Side-chain swaps in a nanobody modelled against a lipocalin-like protein

The surface this nanobody covers, on a lipocalin-like protein from Prevotellaceae, comprises a short helical segment, neighbouring strands and a tyrosine-bearing loop. Every structure and binding outcome described here is computed, not measured.

Target sequence: MNTKNILFIILSAFLPFFASAQTNKPFQGTIYNAEYQVYIQMDFYEKDIEVPEQEIFGSLPGYLGAQRDTRKWLITDISLTKPTSAHLSIINDYGSEDLTATLTQNDDGTYTFTQQEGSTIKIVVDRKWVKLPKKLIFVMKTIP

Starting nanobody sequence: EVQLVESGGGLVQAGGSLRLSCVASGITIGGHGMAWYRQPPGNERDWVATIIGGFISYADSVKGRFTVSRDNAKNTLYLQMNSLEPEDTATYYCWDQKSSIWGQGTLVTVSS

Backbone model:
């Protein structure tokens, strides 16, 4: 899957495993949760993220996807409450569900994603819906 | 049976304006996604604008000039086109995400 990541391929190849050690932009890049195999692709500063092969969504602050599900949950608006915390507005890619959430980079470089008001994000795993927990931890590293 | 019917196309001078309508029947339009596309003569269809829930997005070529809106009471999707350019000449189609149905199109010709 080709995402329009800001050509950080070389930079990410040389970054240490510590997600925040040399990075001044915590909401730029991809974060993962291995338990549910979901990821967030984001850039809350340039807001230039495009959903692969889905041009009708235009450029976004980001989206949540899953490794086994082609559906996306679109991050349509963000507000930084501080350099390490943001409020998010989210809709599914069909427009039938929406919610608010927060995303916070923790001191250890992990991210806490907390669903707030509205629907619960769900993904399809093996043709059945699985709801994500209200609070979910993401990490800035690639699982081989 | 779901049907989408576009109207409002025509001939207009560069710099002018048109408002397109897409009236839906057989489906109640609401929060689900709908889009405008256009097909220039001899070319493929290009995406123009999307409305999905409260979210609206535009192709870069039309940002600031085109405005999509929806009137649920009239079951109608609109495209307001301002500051038209000859490159906007195309057949304009509405598309409904839920049904995957296209309208028949309405021709817009922008003369220089």

Numbering is sequential along each chain, without an antibody scheme. Initially, the binder's framework residues Tyr37 and Trp47, with Thr50 of CDR2 and Trp95 of CDR3, surround the target's helical Ile56. Ile52 and Phe55 of CDR2 reach the strands and loops, while His32 of CDR1 and Gln97 and Lys98 of CDR3 meet the target's Tyr94. The starting design is the first running best.

1. Lys98Arg alters a binder CDR3 residue lying against the target's Tyr94. Against the running best, it likely ties on predicted binding and is not kept. Arginine holds the same contact, although binder Ile52 loses the target's Ile91. Either long, positive side chain seems able to rest on the aromatic ring.

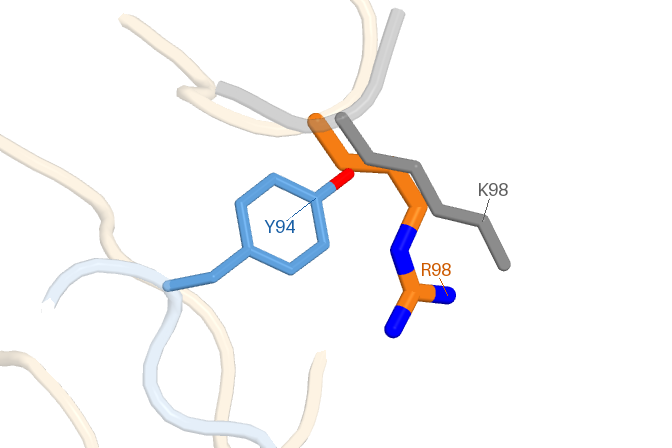
Lys98Arg beside the target's Tyr94, with the old side chain gray, the new one orange and target residues blue. Throughout, dashed lines are the polar contacts of just the one model drawn; the text goes by what most predictions agree on, which may be fewer bonds.

2. Gly53Lys adds a side chain in CDR2, where the binder only grazes the target's Gly95. The variant is predicted to be about on par with the running best and is set aside. Lysine lies along the target's Gly95, Glu97 and Asp98 without forming a salt bridge, suggesting that mere proximity to acidic residues brings little.

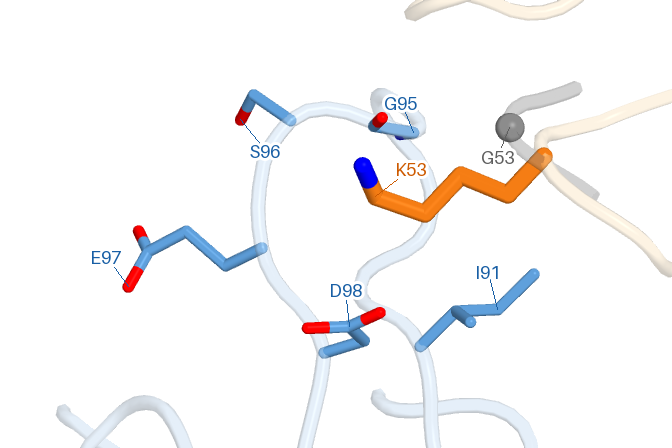
Gly53Lys with the target's Gly95, Glu97 and Asp98.

3. Lys98Pro replaces the CDR3 lysine that leans on the target's Tyr94. Relative to the running best, it makes the predicted interaction far weaker. The variant cannot be placed reliably on the target. Proline restricts the backbone and lacks an amide hydrogen, so it may distort the loop that also carries binder Gln97.

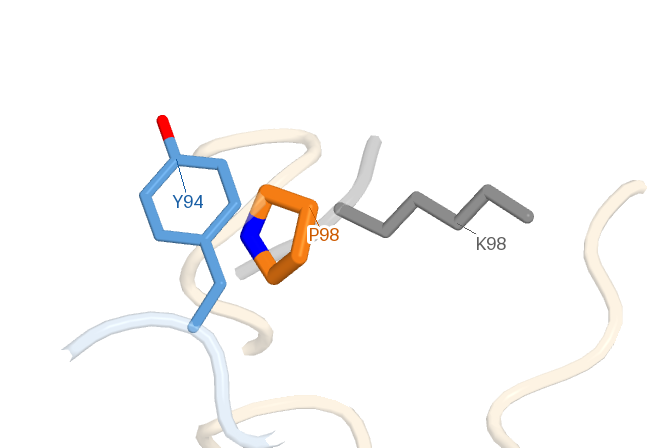
Lys98Pro near the target's Tyr94.

4. Phe55Leu changes the CDR2 residue covering the target's Phe57, Leu60, Thr76 and Ile91. The swap has no clear effect on predicted binding and is not retained. Leucine keeps all but Ile91, while binder Trp47 loses the target's Gly58. This largely nonpolar patch apparently does not require an aromatic partner.

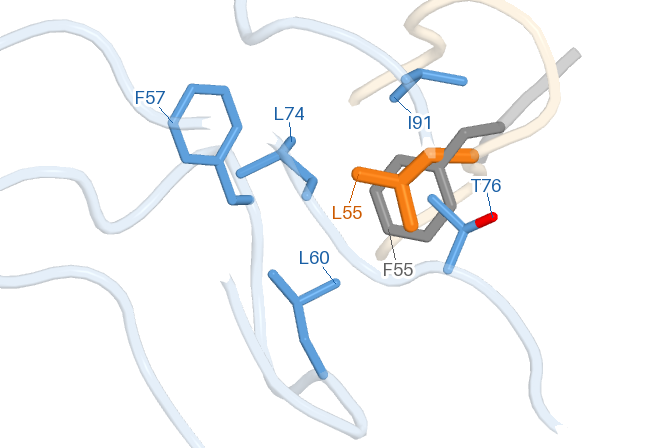
Phe55Leu among the target's Phe57, Leu60, Thr76 and Ile91.

5. Gly31Leu enlarges a CDR1 position that brushes the target's Tyr94 and Gly95. Grafting it onto the running best leaves the predicted grip about unchanged, and it is not adopted. Leucine only skims those residues and the target's Ser96, and binder Lys98 leaves Tyr94. There seems to be room here, but little for a hydrophobic group to gain.

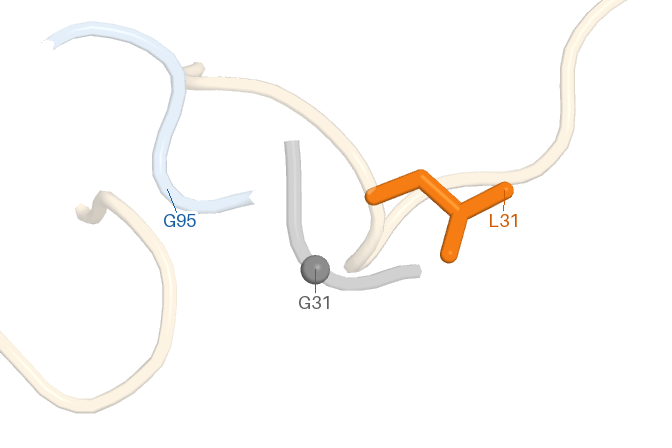
Gly31Leu beside the target's Gly95.

6. Ile52Phe+Phe55Ala changes two CDR2 residues: Ile52 meets the target's Ile91, Asp93, Tyr94 and Gly95, and Phe55 covers its Phe57, Leu60, Thr76 and Ile91. Carrying both, the binder is expected to attach far less firmly. No dependable binding arrangement emerges. Phenylalanine could crowd the target loop and alanine could leave the nonpolar patch bare, but their effects cannot be separated.

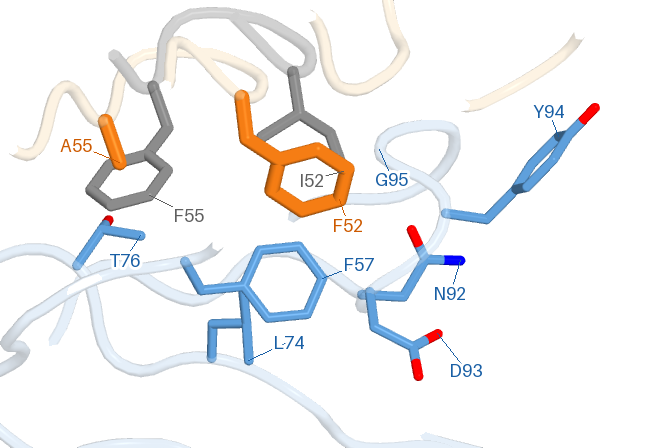
Ile52Phe+Phe55Ala with the target's Phe57, Thr76 and Tyr94.

7. Ile52Thr acts alone on the CDR2 isoleucine lying against the target's Ile91 and Asp93 to Gly95. Against the running best, it loses on computed binding by a wide margin. The binder's position becomes uncertain. Threonine is branched like isoleucine but smaller and polar, so the loss probably reflects missing hydrophobic surface.

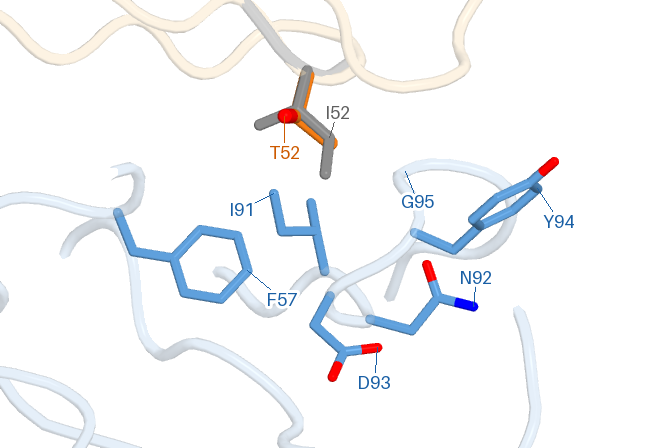
Ile52Thr laid onto the earlier design's pose, near the target's Ile91, Asp93, Tyr94 and Gly95.

8. Ile52Pro+Gln97Leu replaces that same isoleucine together with a CDR3 glutamine, which hydrogen-bonds to the backbone of the target's Asp93 and rests on its Tyr94. The variant is predicted to bind much more loosely than the running best. The model finds no convincing placement. Proline may bend CDR2, and leucine's side chain cannot make the hydrogen bond; either could be responsible.

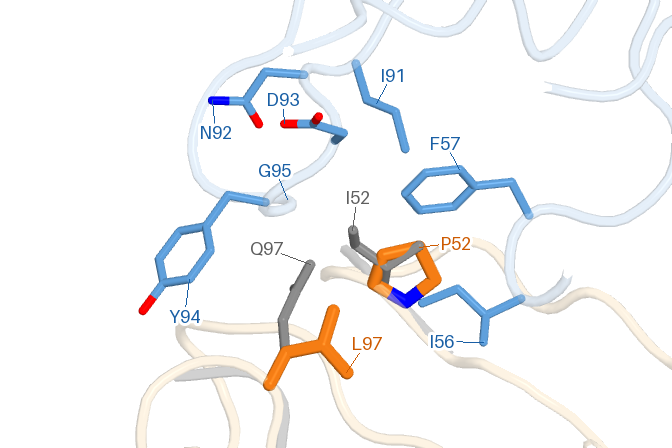
Ile52Pro+Gln97Leu laid onto the earlier design's pose, with the target's Ile91, Asp93 and Tyr94.

9. Thr50Glu+Ile52Val pairs two CDR2 swaps. Thr50 touches the target's Ile56 and hydrogen-bonds to its backbone, while Ile52 meets its Ile91 and the tyrosine loop. Relative to the running best, the pair makes the modelled interaction far weaker, and no trustworthy complex results. Burying a charged glutamate beside Ile56 is plausibly costly, although this round does not separate that from shortening residue 52.

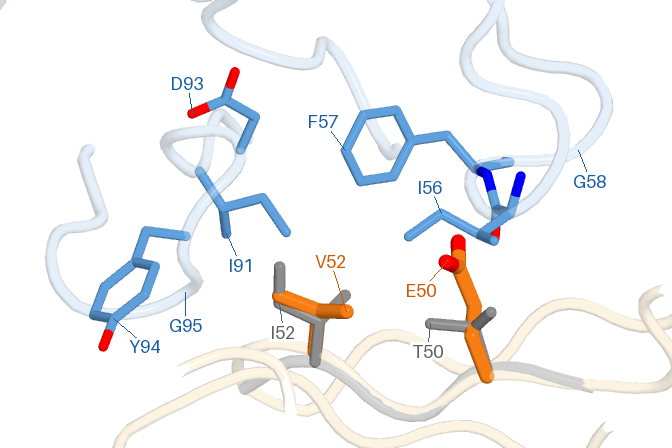
Thr50Glu+Ile52Val laid onto the earlier design's pose, with the target's Ile56, Ile91 and Tyr94.

10. Gly31Arg returns to the CDR1 glycine in faint contact with the target's Tyr94 and Gly95. The swap is predicted to be favorable, and the variant becomes the running best. Arginine hydrogen-bonds to the backbone of the target's Gly95 and forms a salt bridge with its Asp98. These polar bonds, unavailable to leucine, presumably outweigh what is lost: binder Ile52 and Phe55 leave the target's Ile91, and binder Lys98 leaves Tyr94.

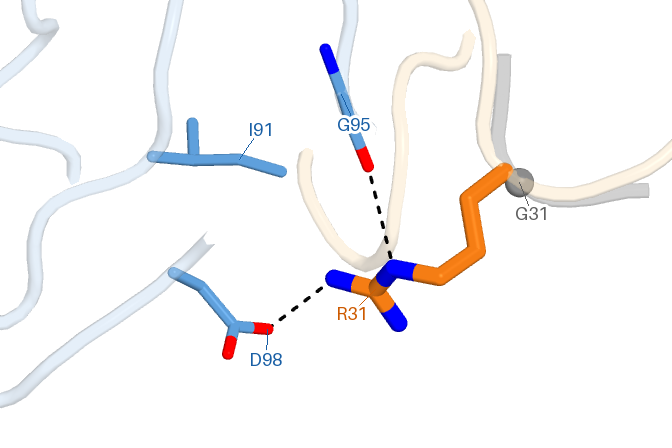
Gly31Arg with the target's Ile91, Gly95 and Asp98.

11. Thr50Ser removes a methyl group from the CDR2 residue that touches the target's Ile56 and bonds to its backbone. Grafting it onto the running best improves the predicted grip, so it is carried forward with Arg31. Serine preserves both interactions, and binder Ser57 gains a hydrogen bond to the Ile56 backbone. Binder Ile52 shifts from the target's Asp93, Tyr94 and Gly95 to its Ile56 and Phe57. The smaller residue may let CDR2 settle closer to the helix.

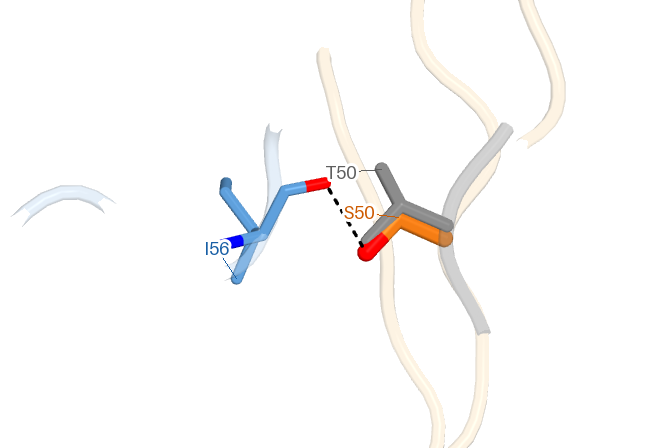
Thr50Ser against the target's Ile56.

12. Trp95Arg replaces the CDR3 tryptophan pressed against the target's Ile56. Carrying it, the binder is expected to attach much less firmly. No reliable complex is obtained. A flexible, charged side chain is probably a poor substitute for a broad ring next to this hydrophobic residue.

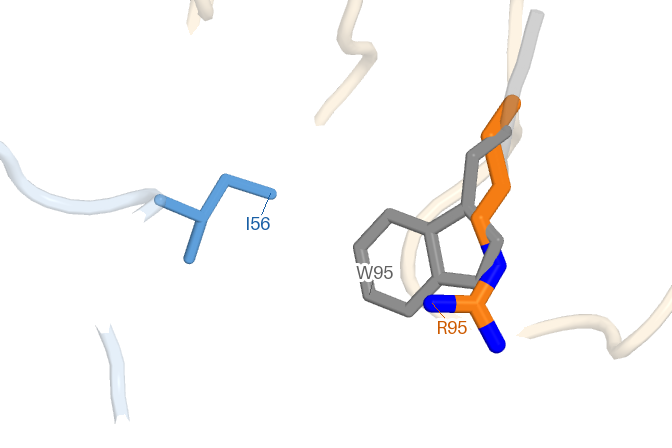
Trp95Arg beside the target's Ile56.

13. Ile52Val shortens the CDR2 residue that now rests on the target's Ile56 and Phe57. Against the running best, it likely ties on modelled binding, and isoleucine stays. Valine keeps Phe57 and trades Ile56 for the target's Tyr94. In this setting, a slightly smaller side chain seems sufficient provided it remains nonpolar.

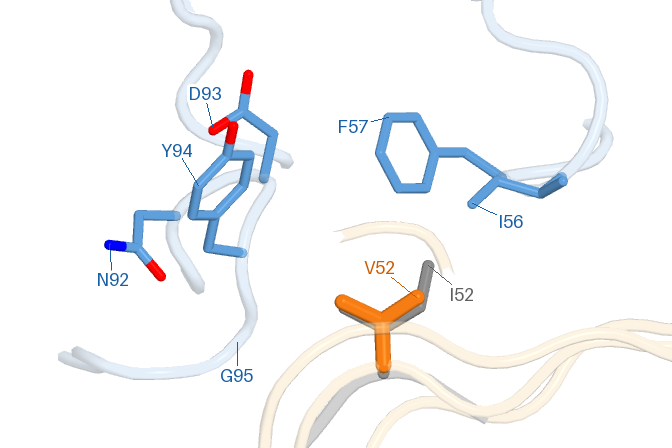
Ile52Val among the target's Ile56, Phe57 and Tyr94.

14. Ile52Thr is now made in the design bearing Arg31 and Ser50, where the isoleucine contacts the target's Ile56 and Phe57. The variant is predicted to bind more loosely than the running best. Threonine retains only Phe57, and the hydrogen bond from binder Ser57 moves from the backbone of Ile56 to that of Phe57. Since the similarly shaped valine is tolerated, polarity is the probable cause.

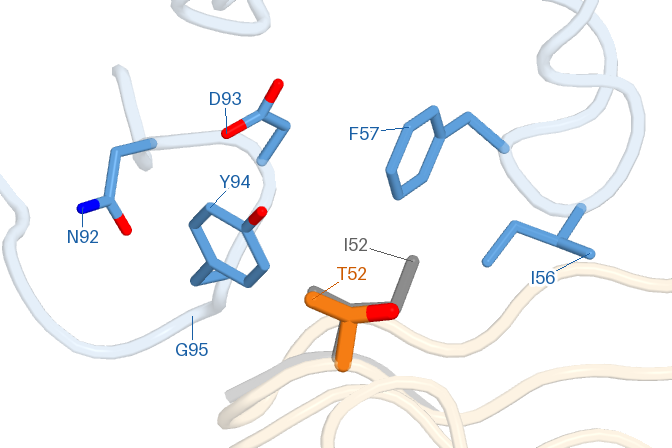
Ile52Thr near the target's Ile56 and Phe57.

15. Phe55Leu+Lys98Arg changes CDR2 Phe55, now touching the target's Leu60 and Thr76, and CDR3 Lys98, now without a stable target contact. Relative to the running best, the pair makes the predicted interaction stronger, and both swaps are kept. Leucine reaches the target's Phe57 and Ile91 as well as Leu60 and Thr76, while arginine grazes its Tyr94. Binder Ile52 regains Tyr94, and binder Ser57 bonds to the backbone of Phe57 instead of Ile56. Binder Tyr37 and Trp47 lose the target's Ile56 and Gly58, respectively. Fuller coverage of the nonpolar patch may help, but each swap alone ties in the starting design, so neither can be credited individually.

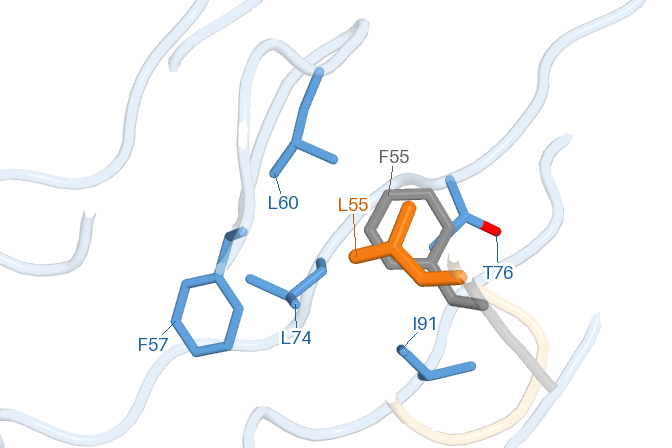
Phe55Leu among the target's Phe57, Leu60, Thr76 and Ile91.

16. Ser50Ile replaces the CDR2 serine that touches the target's Ile56 and hydrogen-bonds to its backbone. The swap is predicted to be strongly unfavorable, leaving the binder without a well-defined position. Isoleucine adds bulk and removes the hydroxyl. Given that serine also outperforms threonine, this site probably suits a small hydrogen-bonding group.

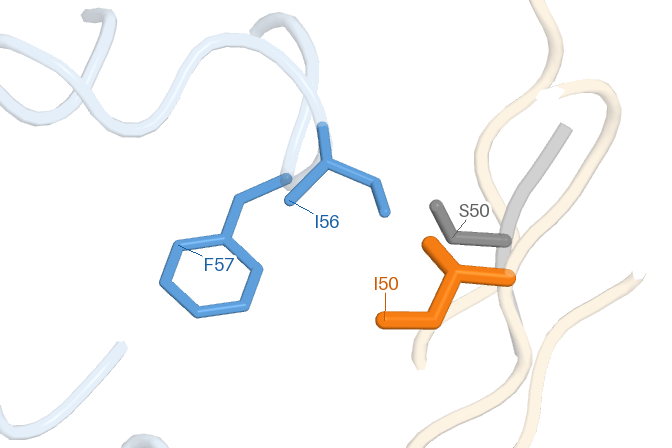
Ser50Ile with the target's Ile56 and Phe57.

17. Arg31Thr+Gly33Ser alters two CDR1 residues: Arg31 bonds to the target's Gly95 backbone and Asp98, and Gly33 lightly touches its Tyr94. Grafting the pair onto the running best greatly loosens the predicted grip. Threonine merely brushes Gly95, and serine skims the target's Asp93 to Gly95. Binder Ile52 also loses Tyr94, and binder Leu55 loses the target's Phe57. Losing the arginine's bonds is a plausible cause, though serine may contribute.

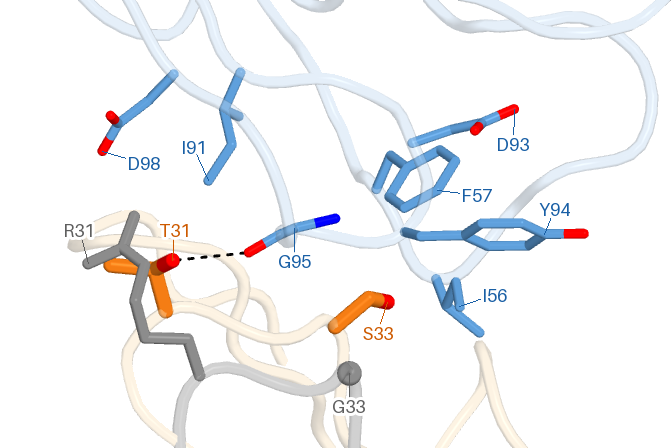
Arg31Thr+Gly33Ser with the target's Asp93, Tyr94, Gly95 and Asp98.

18. Gln97Lys replaces the CDR3 glutamine that bonds to the target's Asp93 backbone and lies on its Tyr94. Carrying it, the binder is expected to attach far less firmly. Lysine touches the target's Phe57, Asp93 and Tyr94, but the hydrogen bond disappears and no salt bridge replaces it. The neutral amide appears better suited to this partly nonpolar site than a positive charge.

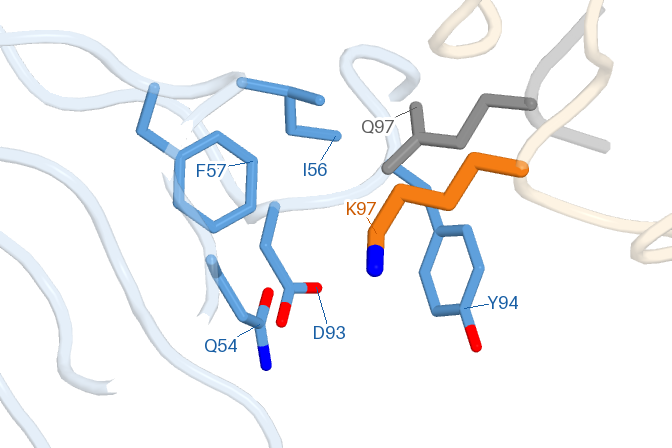
Gln97Lys among the target's Phe57, Asp93 and Tyr94.

The best design overall is that of round 15, carrying Gly31Arg+Thr50Ser+Phe55Leu+Lys98Arg. It is predicted to bind far better than the start, with a confidently modelled interface.

Final nanobody sequence: EVQLVESGGGLVQAGGSLRLSCVASGITIGRHGMAWYRQPPGNERDWVASIIGGLISYADSVKGRFTVSRDNAKNTLYLQMNSLEPEDTATYYCWDQRSSIWGQGTLVTVSS

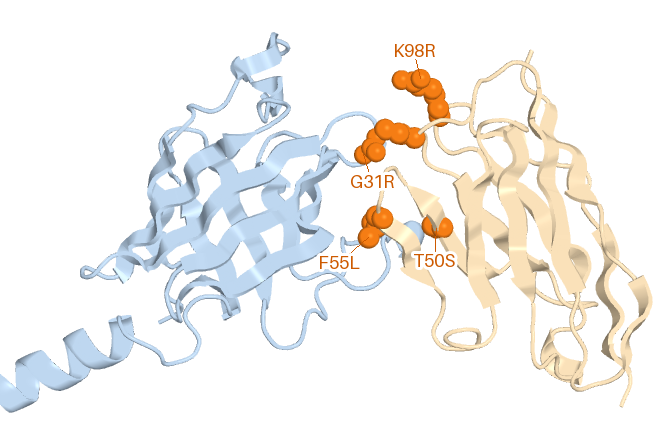
The whole final complex, with the target pale blue, the binder pale orange and side chains differing from the start shown as orange spheres.

The predictions favor a binder that combines hydrophobic cover with well-placed polar bonds. Around the target's Ile56, they favor the ring of binder Trp95 and a small hydroxyl-bearing residue at position 50, with serine preferred to threonine. Binder Trp47 and Ser57 also hold this helix, though neither is varied. Position 52 suits isoleucine or valine beside the target's Phe57, and position 55 suits a sizeable hydrophobic residue over its Leu60, Thr76 and Ile91, leucine in the best design. On the other side of the site, the predictions favor binder Arg31 reaching the target's Gly95 backbone and Asp98, and binder Gln97 bonding to its Asp93 backbone. Position 98 accepts lysine or arginine.

The swaps to avoid, on the same computed evidence, are isoleucine at binder position 50, threonine at 52, arginine at 95, lysine at 97 and proline at 98. Extra contact alone, as with lysine at 53, brings no predicted gain.